The target was ClpS from Cyanobacteriota, an adapter protein that delivers substrates to the ATP-dependent Clp protease. Its modelled binding site lay where a helix with exposed acidic side chains ran beside the edge of a β-sheet.

Target sequence: MSVETIEKRSTTRKIAPRYRVLLHNDDFNTMEYVVETLLKTVSSLTQPQAVSIMMEAHNSGLALVITCAQEHAEFYCETLNNHGLTSTIEPEE

Starting nanobody (VHH) sequence: DVQLVESGGGLVQPGGSLRLSCAASGRTSSIRTMGWFRQAPGKEREFIGAINWGNGRTYYALSEKGRFTISRDNSKNTLYLQMNSLRPEDTAVYYCAAATVPYTTSADSYDYWGQGTLVTVSS

A model of the two together, with the target as the first chain:
Amino acid sequence: MSVETIEKRSTTRKIAPRYRVLLHNDDFNTMEYVVETLLKTVSSLTQPQAVSIMMEAHNSGLALVITCAQEHAEFYCETLNNHGLTSTIEPEE
Amino acid sequence: DVQLVESGGGLVQPGGSLRLSCAASGRTSSIRTMGWFRQAPGKEREFIGAINWGNGRTYYALSEKGRFTISRDNSKNTLYLQMNSLRPEDTAVYYCAAATVPYTTSADSYDYWGQGTLVTVSS
């Protein structure tokens, strides 16, 4: 995708909120398990993307998995947590 | 409608401990997450940690280094924050909050808020 130029503007519109799905570092799961779980949970991710997300969570403590509609974000987040990873969500704005 | 009432704040010396409580009442069946925030004077409200109300799993802000522990008592619909090894920089108003979405760290996603309880850490 091309890089978009973002102007600093304040706008008001009525749109459904989007949520960021975040992955936190943990000390118990292998890197392989984290990558596999991300790929299984969020089918739109490629293997290189899942590896990059896992590495960022490991190195920085927190990584963005995906930004999406609220219902999907809740599903992804709950599924990741049910598989033993630590995931949270927050509104994009 | 959900009401949240914090208690347990006060003055404590550096290195001390304090336990905050938050009693939830009203239409609590919609609550998916309960959590703690704090706001020091002149600063933005800061997420501390939260608990998934359905399964009891806790999660904490990245900056939290293990001095604070979140727990709950389901029979009393009460959330707790145990704070140990308190430092002067922990001085703030502490807020209990509840959300109808799971696993959120963003204040904007929390629908219900208590009035806050002041914690002062000073000699």
């Amino acid at each position: 995708m091309s890089v978009e130029t973002i102007e600093k503007r304040s706008t008001t519109r009525k749109i459904a909120p989007r949520y960021r799905v975040l992955l936190h570092n943990d000390d118990f799961n292998t890197m392989e398990y984290v990558v596999e779980t991300l790929l299984k949970t969020v089918s739109s991710l490629t293997q290189p993307q899942a590896v990059s997300i896992m590495m960022e969570a490991h190195n920085s403590g927190l990584a963005l998995v995906i930004t999406c509609a609220q219902e999907h974000a809740e599903f992804y987040c709950e599924t990741l947590n049910n598989h033993g990873l630590t995931s949270t969500i927050e509104p994009e704005e | 409608d959900v009401q949240l009432v914090e208690s347990g704040g006060g003055l404590v010396q550096p290195g001390g401990s304090l336990r905050l409580s938050c009693a939830a009442s009203g239409r609590t069946s919609s609550i998916r997450t309960m959590g703690w925030f704090r706001q020091a004077p002149g600063k933005e409200r800061e997420f501390i940690g939260a608990i998934n109300w359905g399964n009891g799993r806790t999660y904490y802000a990245l900056s939290e280094k293990g001095r604070f522990t979140i727990s709950r008592d389901n029979s009393k619909n009460t959330l707790y924050l145990q704070m140990n090894s308190l430092r002067p920089e922990d001085t703030a108003v502490y807020y209990c909050a509840a959300a109808t979405v799971p696993y959120t760290t963003s204040a904007d996603s929390y629908d219900y808020w208590g009035q806050g309880t002041l914690v002062t850490v000073s000699s």

Residues were numbered sequentially along each chain, without an antibody numbering scheme. All structures were computed, and each change in binding reflected how a structure prediction model rated the interface, not a measurement.

In the starting design, binder CDR3 residues 101 to 106 stretched from the helix to the edge strand, where Tyr103 and Thr105 formed backbone hydrogen bonds with target Ile89. Binder Arg32 in CDR1 and Arg57 and Tyr59 in CDR2 supplied flanking contacts.

The first variant combined V101I and D108T in CDR3, where Val101 had rested against target Glu74 and Asp108 had only grazed target Pro91. Predicted binding was stronger, and this became the working design. Ile101 kept the Glu74 contact and also reached target Tyr19, while Thr108 remained peripheral. The extra methyl group of isoleucine may have improved packing, although neither replacement was tested alone.

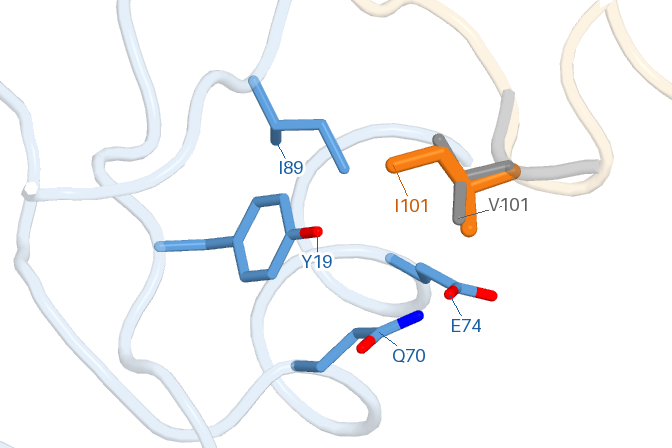
V101I is shown with the old side chain in gray, the new one in orange, and target Tyr19, Gln70, Glu74 and Ile89 in blue. Each close-up shows one of several predicted models, with close polar atoms joined by dashes; the description keeps to bonds found in a majority of the models.

I101R was paired with T105L. Ile101 had touched target Tyr19 and Glu74, while Thr105 had lain against target Thr88 and bonded to the Ile89 backbone. The pair was predicted to be strongly deleterious. No reliable binding arrangement emerged, possibly because both compact, β-branched residues had given way to longer ones.

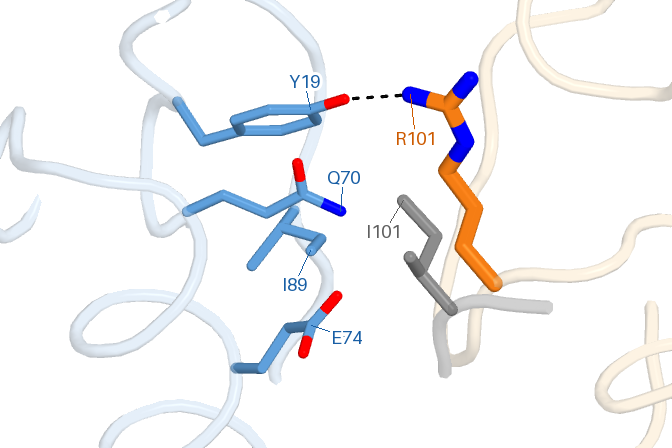
I101R is shown among target Tyr19, Gln70, Glu74 and Ile89.

R32L and I101F replaced the arginine that formed a salt bridge with target Glu78 and the isoleucine beside target Tyr19 and Glu74. They were expected to reduce affinity greatly. The nanobody could not be placed with confidence. Leucine cannot form a salt bridge and a phenyl ring may have been too bulky, but these effects were not separated.

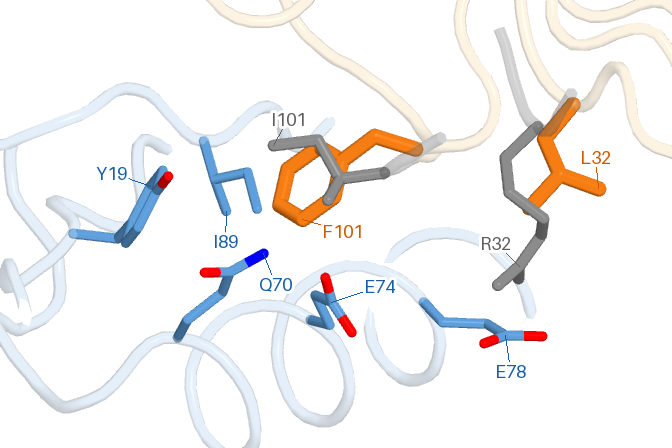
I101F and R32L appear with target Tyr19, Glu74 and Glu78.

Y103A and S106Y both fell in CDR3. Tyr103 had lain across Cys77, Glu78 and Asn81 of the target helix, and Ser106 against target Pro91. Predicted binding was much weaker, with no dependable model of the complex. Alanine would leave the helix surface uncovered, while tyrosine at 106 might crowd the end of the strand.

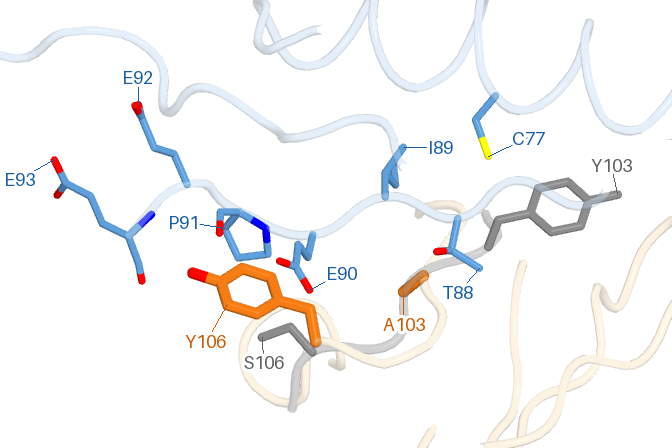
Y103A and S106Y are overlaid on the earlier design's pose, near target Cys77, Ile89 and Pro91.

R32Y and Y103R exchanged the residue types at two binder positions that both contacted target Glu78, one by a salt bridge and the other by packing. The exchange was computed to be highly unfavorable. It left the binding mode unresolved, suggesting that a positive charge and an aromatic ring were not interchangeable between these sites.

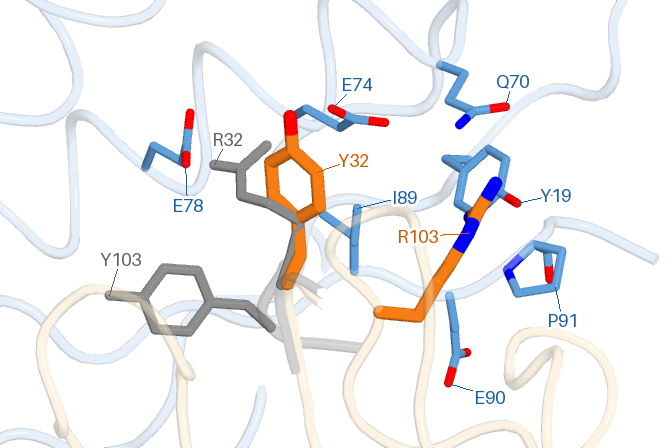
Y103R and R32Y are superimposed on the earlier design's pose, with target Glu74, Glu78 and Ile89.

Another variant carried R57T and I101L. Arg57 had hydrogen-bonded to target Thr86 and the backbones of Asn81 and Leu85, and Ile101 had met target Tyr19 and Glu74. The combination was predicted to be very harmful, and its contacts were uncertain. Threonine probably lacked the reach of arginine, and leucine, though the same size as isoleucine, branches at a different carbon.

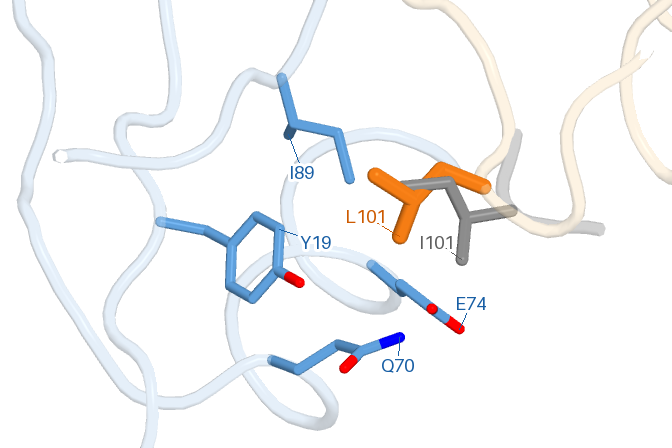
I101L is drawn beside target Tyr19, Gln70, Glu74 and Ile89.

I101R was then made alone, again replacing the side chain against target Tyr19 and Glu74. Predicted binding was far weaker, and no convincing complex formed. Although a nearby glutamate might seem to invite a positive charge, this spot apparently suited a compact hydrophobic group better than a long, charged one.

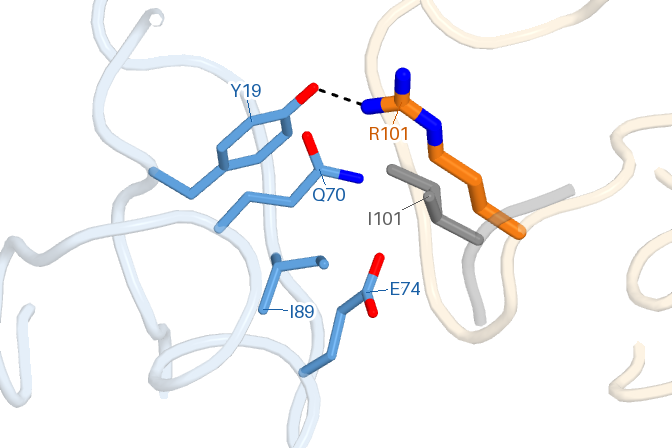
The single replacement I101R appears with target Tyr19, Gln70, Glu74 and Ile89.

R32K accompanied I101R in the following variant, altering the salt-bridge partner of target Glu78 along with the contact to Tyr19 and Glu74. This was expected to reduce affinity sharply. The nanobody's placement was again uncertain. Because I101R sufficed for such a loss, the result said little about lysine at 32.

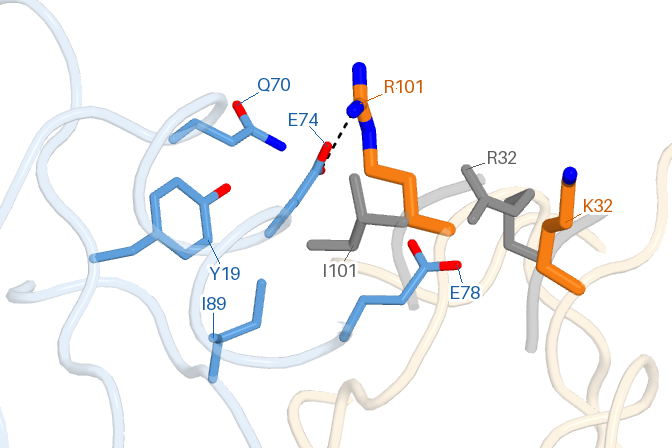
I101R and R32K are shown near target Tyr19, Glu74 and Glu78.

T104I replaced a CDR3 threonine that had hydrogen-bonded to the backbone of target Ile89. It was predicted to be beneficial and joined the working design. Ile104 now packed against Ile89, suggesting that nonpolar contact more than repaid the lost bond. Elsewhere, binder Tyr103 gained a hydrogen bond to target Glu78, while binder Arg32 lost its salt bridge to that residue.

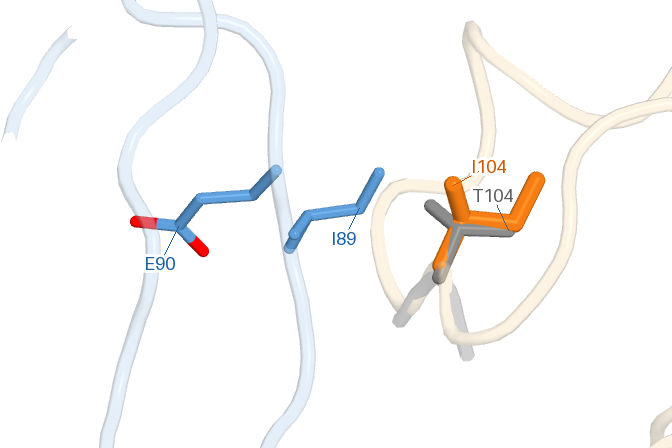
T104I is shown next to target Ile89 and Glu90.

T105N changed the neighboring threonine, which sat against target Thr88. The replacement was computed to be strongly unfavorable, and no trustworthy contacts could be assigned. Asparagine is also polar, but it lacks the methyl group and β-branching of threonine, which may have helped this segment lie extended along the target strand.

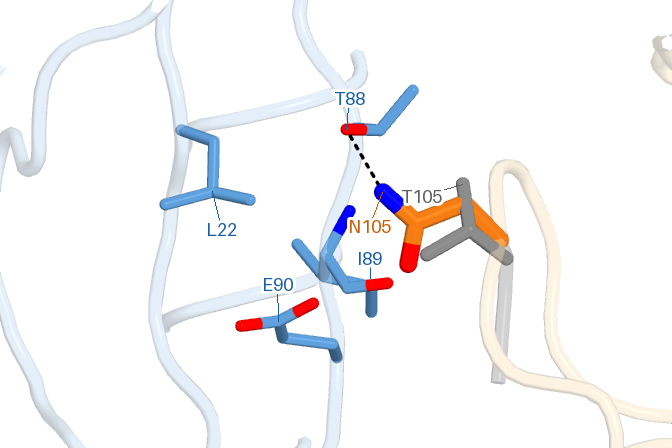
T105N appears with target Leu22, Thr88, Ile89 and Glu90.

N55D and Y103N were introduced together. Asn55 in CDR2 had only brushed target Glu78, whereas Tyr103 had hydrogen-bonded to it and covered Cys77 and Asn81. Predicted binding was weaker. Asn103 retained the Cys77 contact and the backbone bond to Ile89 but lost Glu78 and Asn81, and Asp55 made no consistent contact. Reduced helix coverage, or added negative charge near Glu78, could have been responsible.

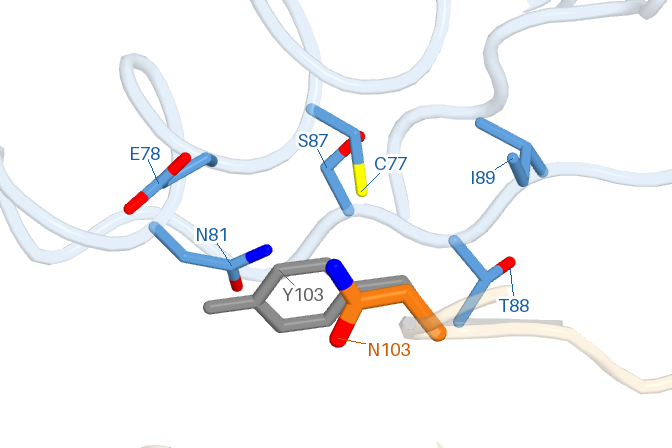
Y103N is drawn with target Cys77, Glu78, Asn81 and Ile89.

I104V and T105V placed valines at the positions that touched target Ile89 and Thr88, respectively. They were predicted to be highly deleterious, leaving no well-defined complex. Both preserved β-branching, so that feature alone was evidently insufficient. The shorter side chain at 104 or the missing hydroxyl at 105 may have mattered.

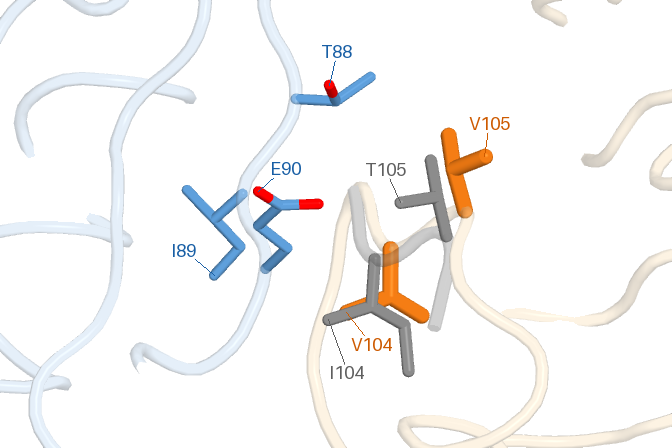
T105V and I104V are shown alongside target Thr88, Ile89 and Glu90.

N55Y and Y103M altered the marginal CDR2 contact with target Glu78 and the ring spanning target Cys77, Glu78 and Asn81. Predicted binding was much weaker, and the bound geometry was unclear. Flexible methionine offers neither the flat face nor the hydroxyl of tyrosine, although added bulk at 55 could also have interfered.

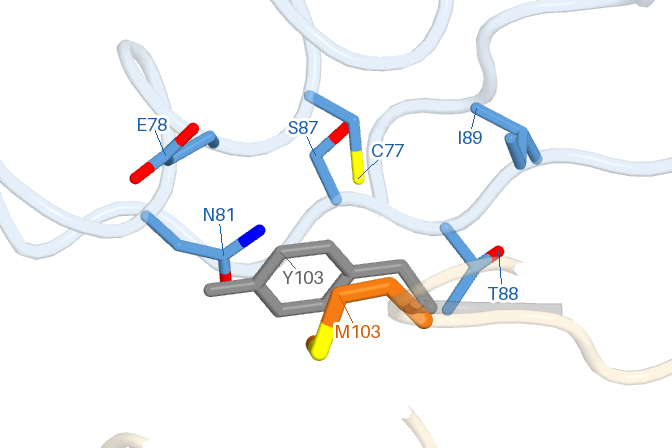
Y103M appears among target Cys77, Glu78, Asn81 and Ile89.

I101R and T105L recurred, now in the working design containing Ile104, where Ile101 touched target Glu74 and Thr105 touched target Thr88. The pair was again computed to be very unfavorable. No credible arrangement was found, so the packing at 104 apparently could not compensate.

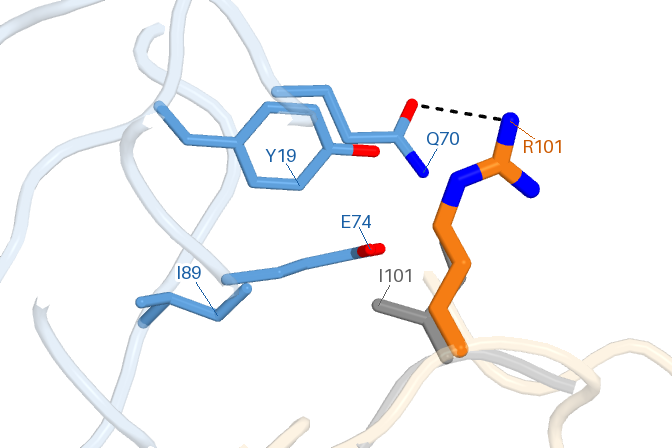
I101R is pictured with target Tyr19, Gln70, Glu74 and Ile89.

Y103K changed only the tyrosine that lay on the target helix and hydrogen-bonded to Glu78. It was expected to reduce affinity severely. The model offered no reliable placement, implying that a possible charge pair with Glu78 was a poor substitute for the aromatic ring and its hydroxyl.

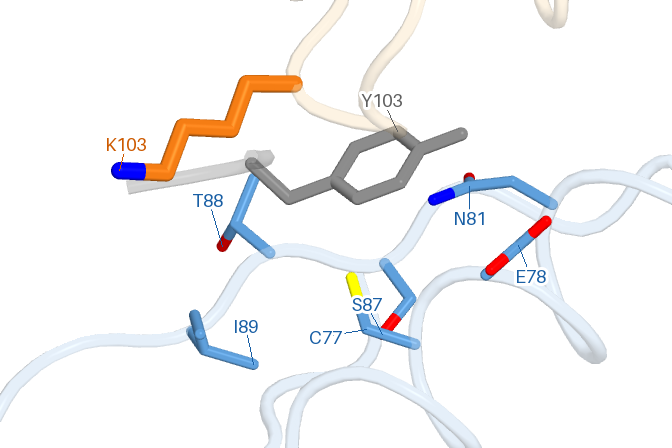
Y103K is shown with target Cys77, Glu78, Asn81 and Ile89.

I101L and Y103L put leucines in place of the residues contacting target Glu74 and the adjoining Cys77, Glu78 and Asn81. The variant was predicted to be very harmful, and its interface could not be defined. Hydrophobicity alone seemed inadequate along this helix, with shape or hydrogen bonding probably mattering at one or both positions.

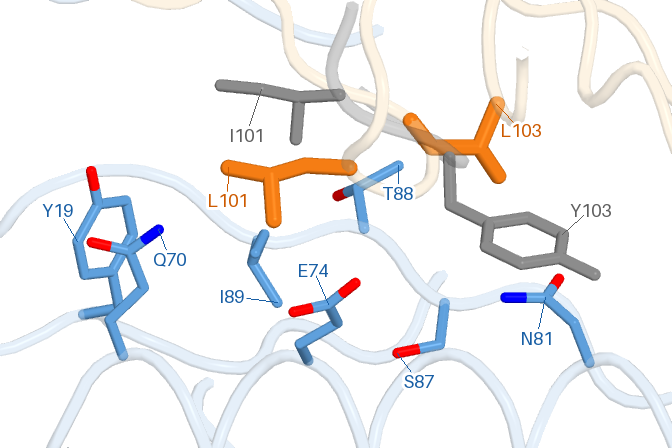
Y103L and I101L are drawn near target Tyr19, Glu74, Asn81 and Ile89.

R57Y was combined with I104V. In the working design, Arg57 leaned on target Asn81 and Ile104 on target Ile89. Predicted binding was far weaker, with no dependable contacts to explain it. Both variants containing Val104 had fared badly, but each carried another replacement, so valine could not be singled out.

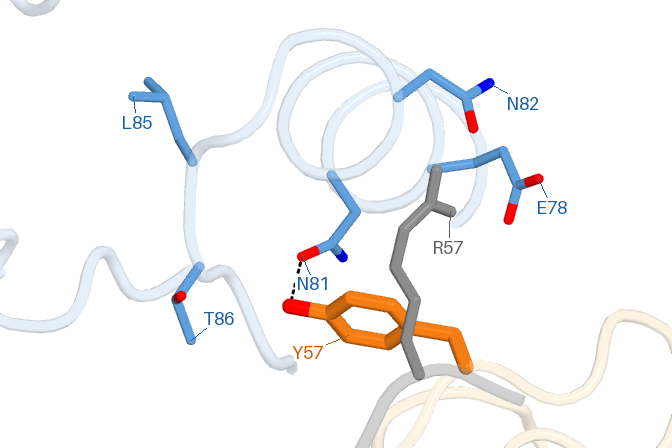
R57Y appears beside target Glu78, Asn81, Asn82, Leu85 and Thr86.

N52H and Y103Q replaced a CDR2 asparagine at the fringe of target Glu78 and the tyrosine bonded to that same glutamate. Together they were predicted to be strongly deleterious. The binding mode was uncertain. Loss of the ring was a plausible cause, given the other results at 103, though histidine may have contributed.

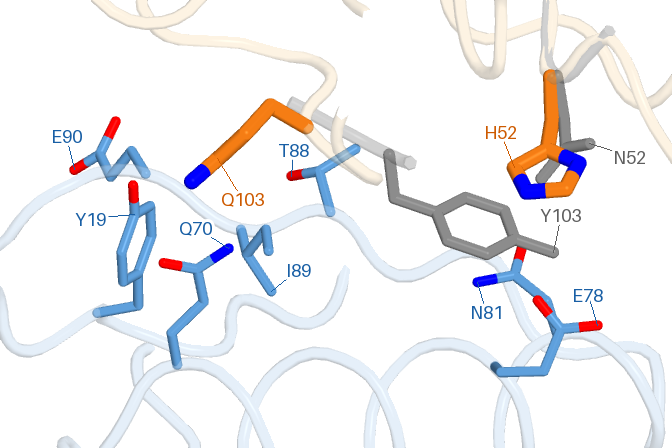
Y103Q and N52H are laid onto the earlier design's pose, with target Glu78, Asn81 and Ile89.

P102I and Y110F were both in CDR3, where Pro102 had rested on target Glu74 and Tyr110 had made no persistent target contact. The pair was expected to enhance affinity greatly, and both replacements were kept. Ile102 still packed against Glu74 and added a backbone hydrogen bond to it, while Phe110 remained without a stable contact. Binder Arg32 gained a salt bridge to Glu74, and framework Leu62 lost its contact with target Gly61. Unlike proline, isoleucine has a backbone NH to donate, which plausibly explained the gain, although an indirect effect of Phe110 was not excluded.

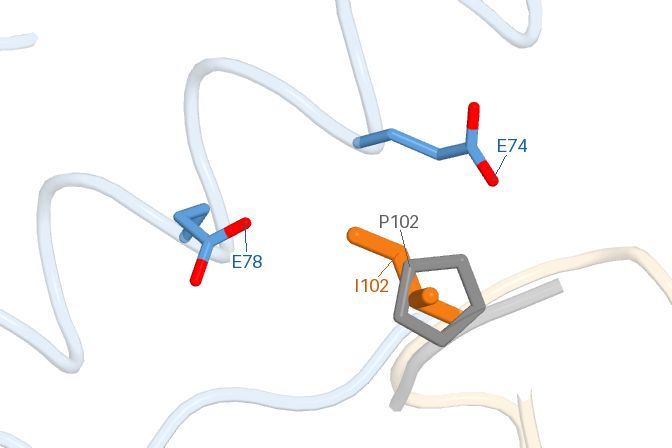
P102I is shown with target Glu74 and Glu78.

This variant was the best overall, carrying V101I, P102I, T104I, D108T and Y110F. Its predicted binding was far stronger than that of the starting design, and its interface was modelled with confidence.

Final sequence: DVQLVESGGGLVQPGGSLRLSCAASGRTSSIRTMGWFRQAPGKEREFIGAINWGNGRTYYALSEKGRFTISRDNSKNTLYLQMNSLRPEDTAVYYCAAATIIYITSATSFDYWGQGTLVTVSS

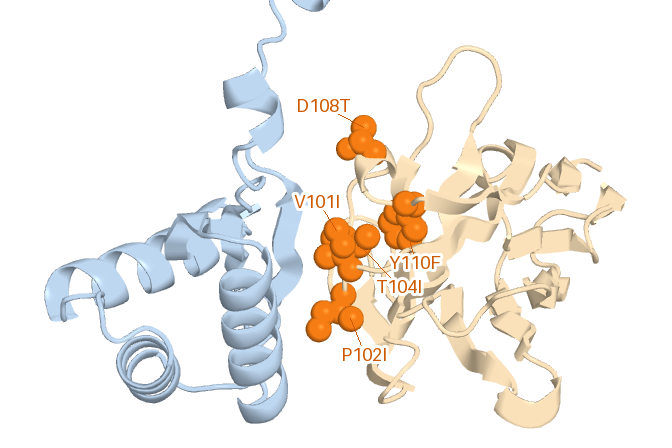
The whole final complex is shown with the target in pale blue, the binder in pale orange, and side chains that differ from the start as orange spheres.

Overall, the predictions favored a binder whose CDR3 residues 101 to 105 fitted closely across the target's helix and edge strand. The preferred design had a compact, β-branched hydrophobic residue at 101 against target Tyr19, Gln70 and Glu74, and a residue at 102 able to offer Glu74 a backbone hydrogen bond. Tyrosine at 103 covered the helix and bonded to target Glu78 and the Ile89 backbone. Along the strand, isoleucine was favored at 104 against Ile89, and threonine at 105 against Thr88. Positive charge was accommodated on the flanking loops, where binder Arg32 and Arg57 paired with target Glu74 and Glu78, respectively, although neither arginine was varied alone.

The predictions most directly disfavored arginine at 101, lysine at 103 and asparagine at 105, and every variant lacking Tyr103 was computed to bind more weakly. Despite the acidic helix, they favored close packing and backbone hydrogen bonds at the center of this site, with long, charged side chains kept to its rim.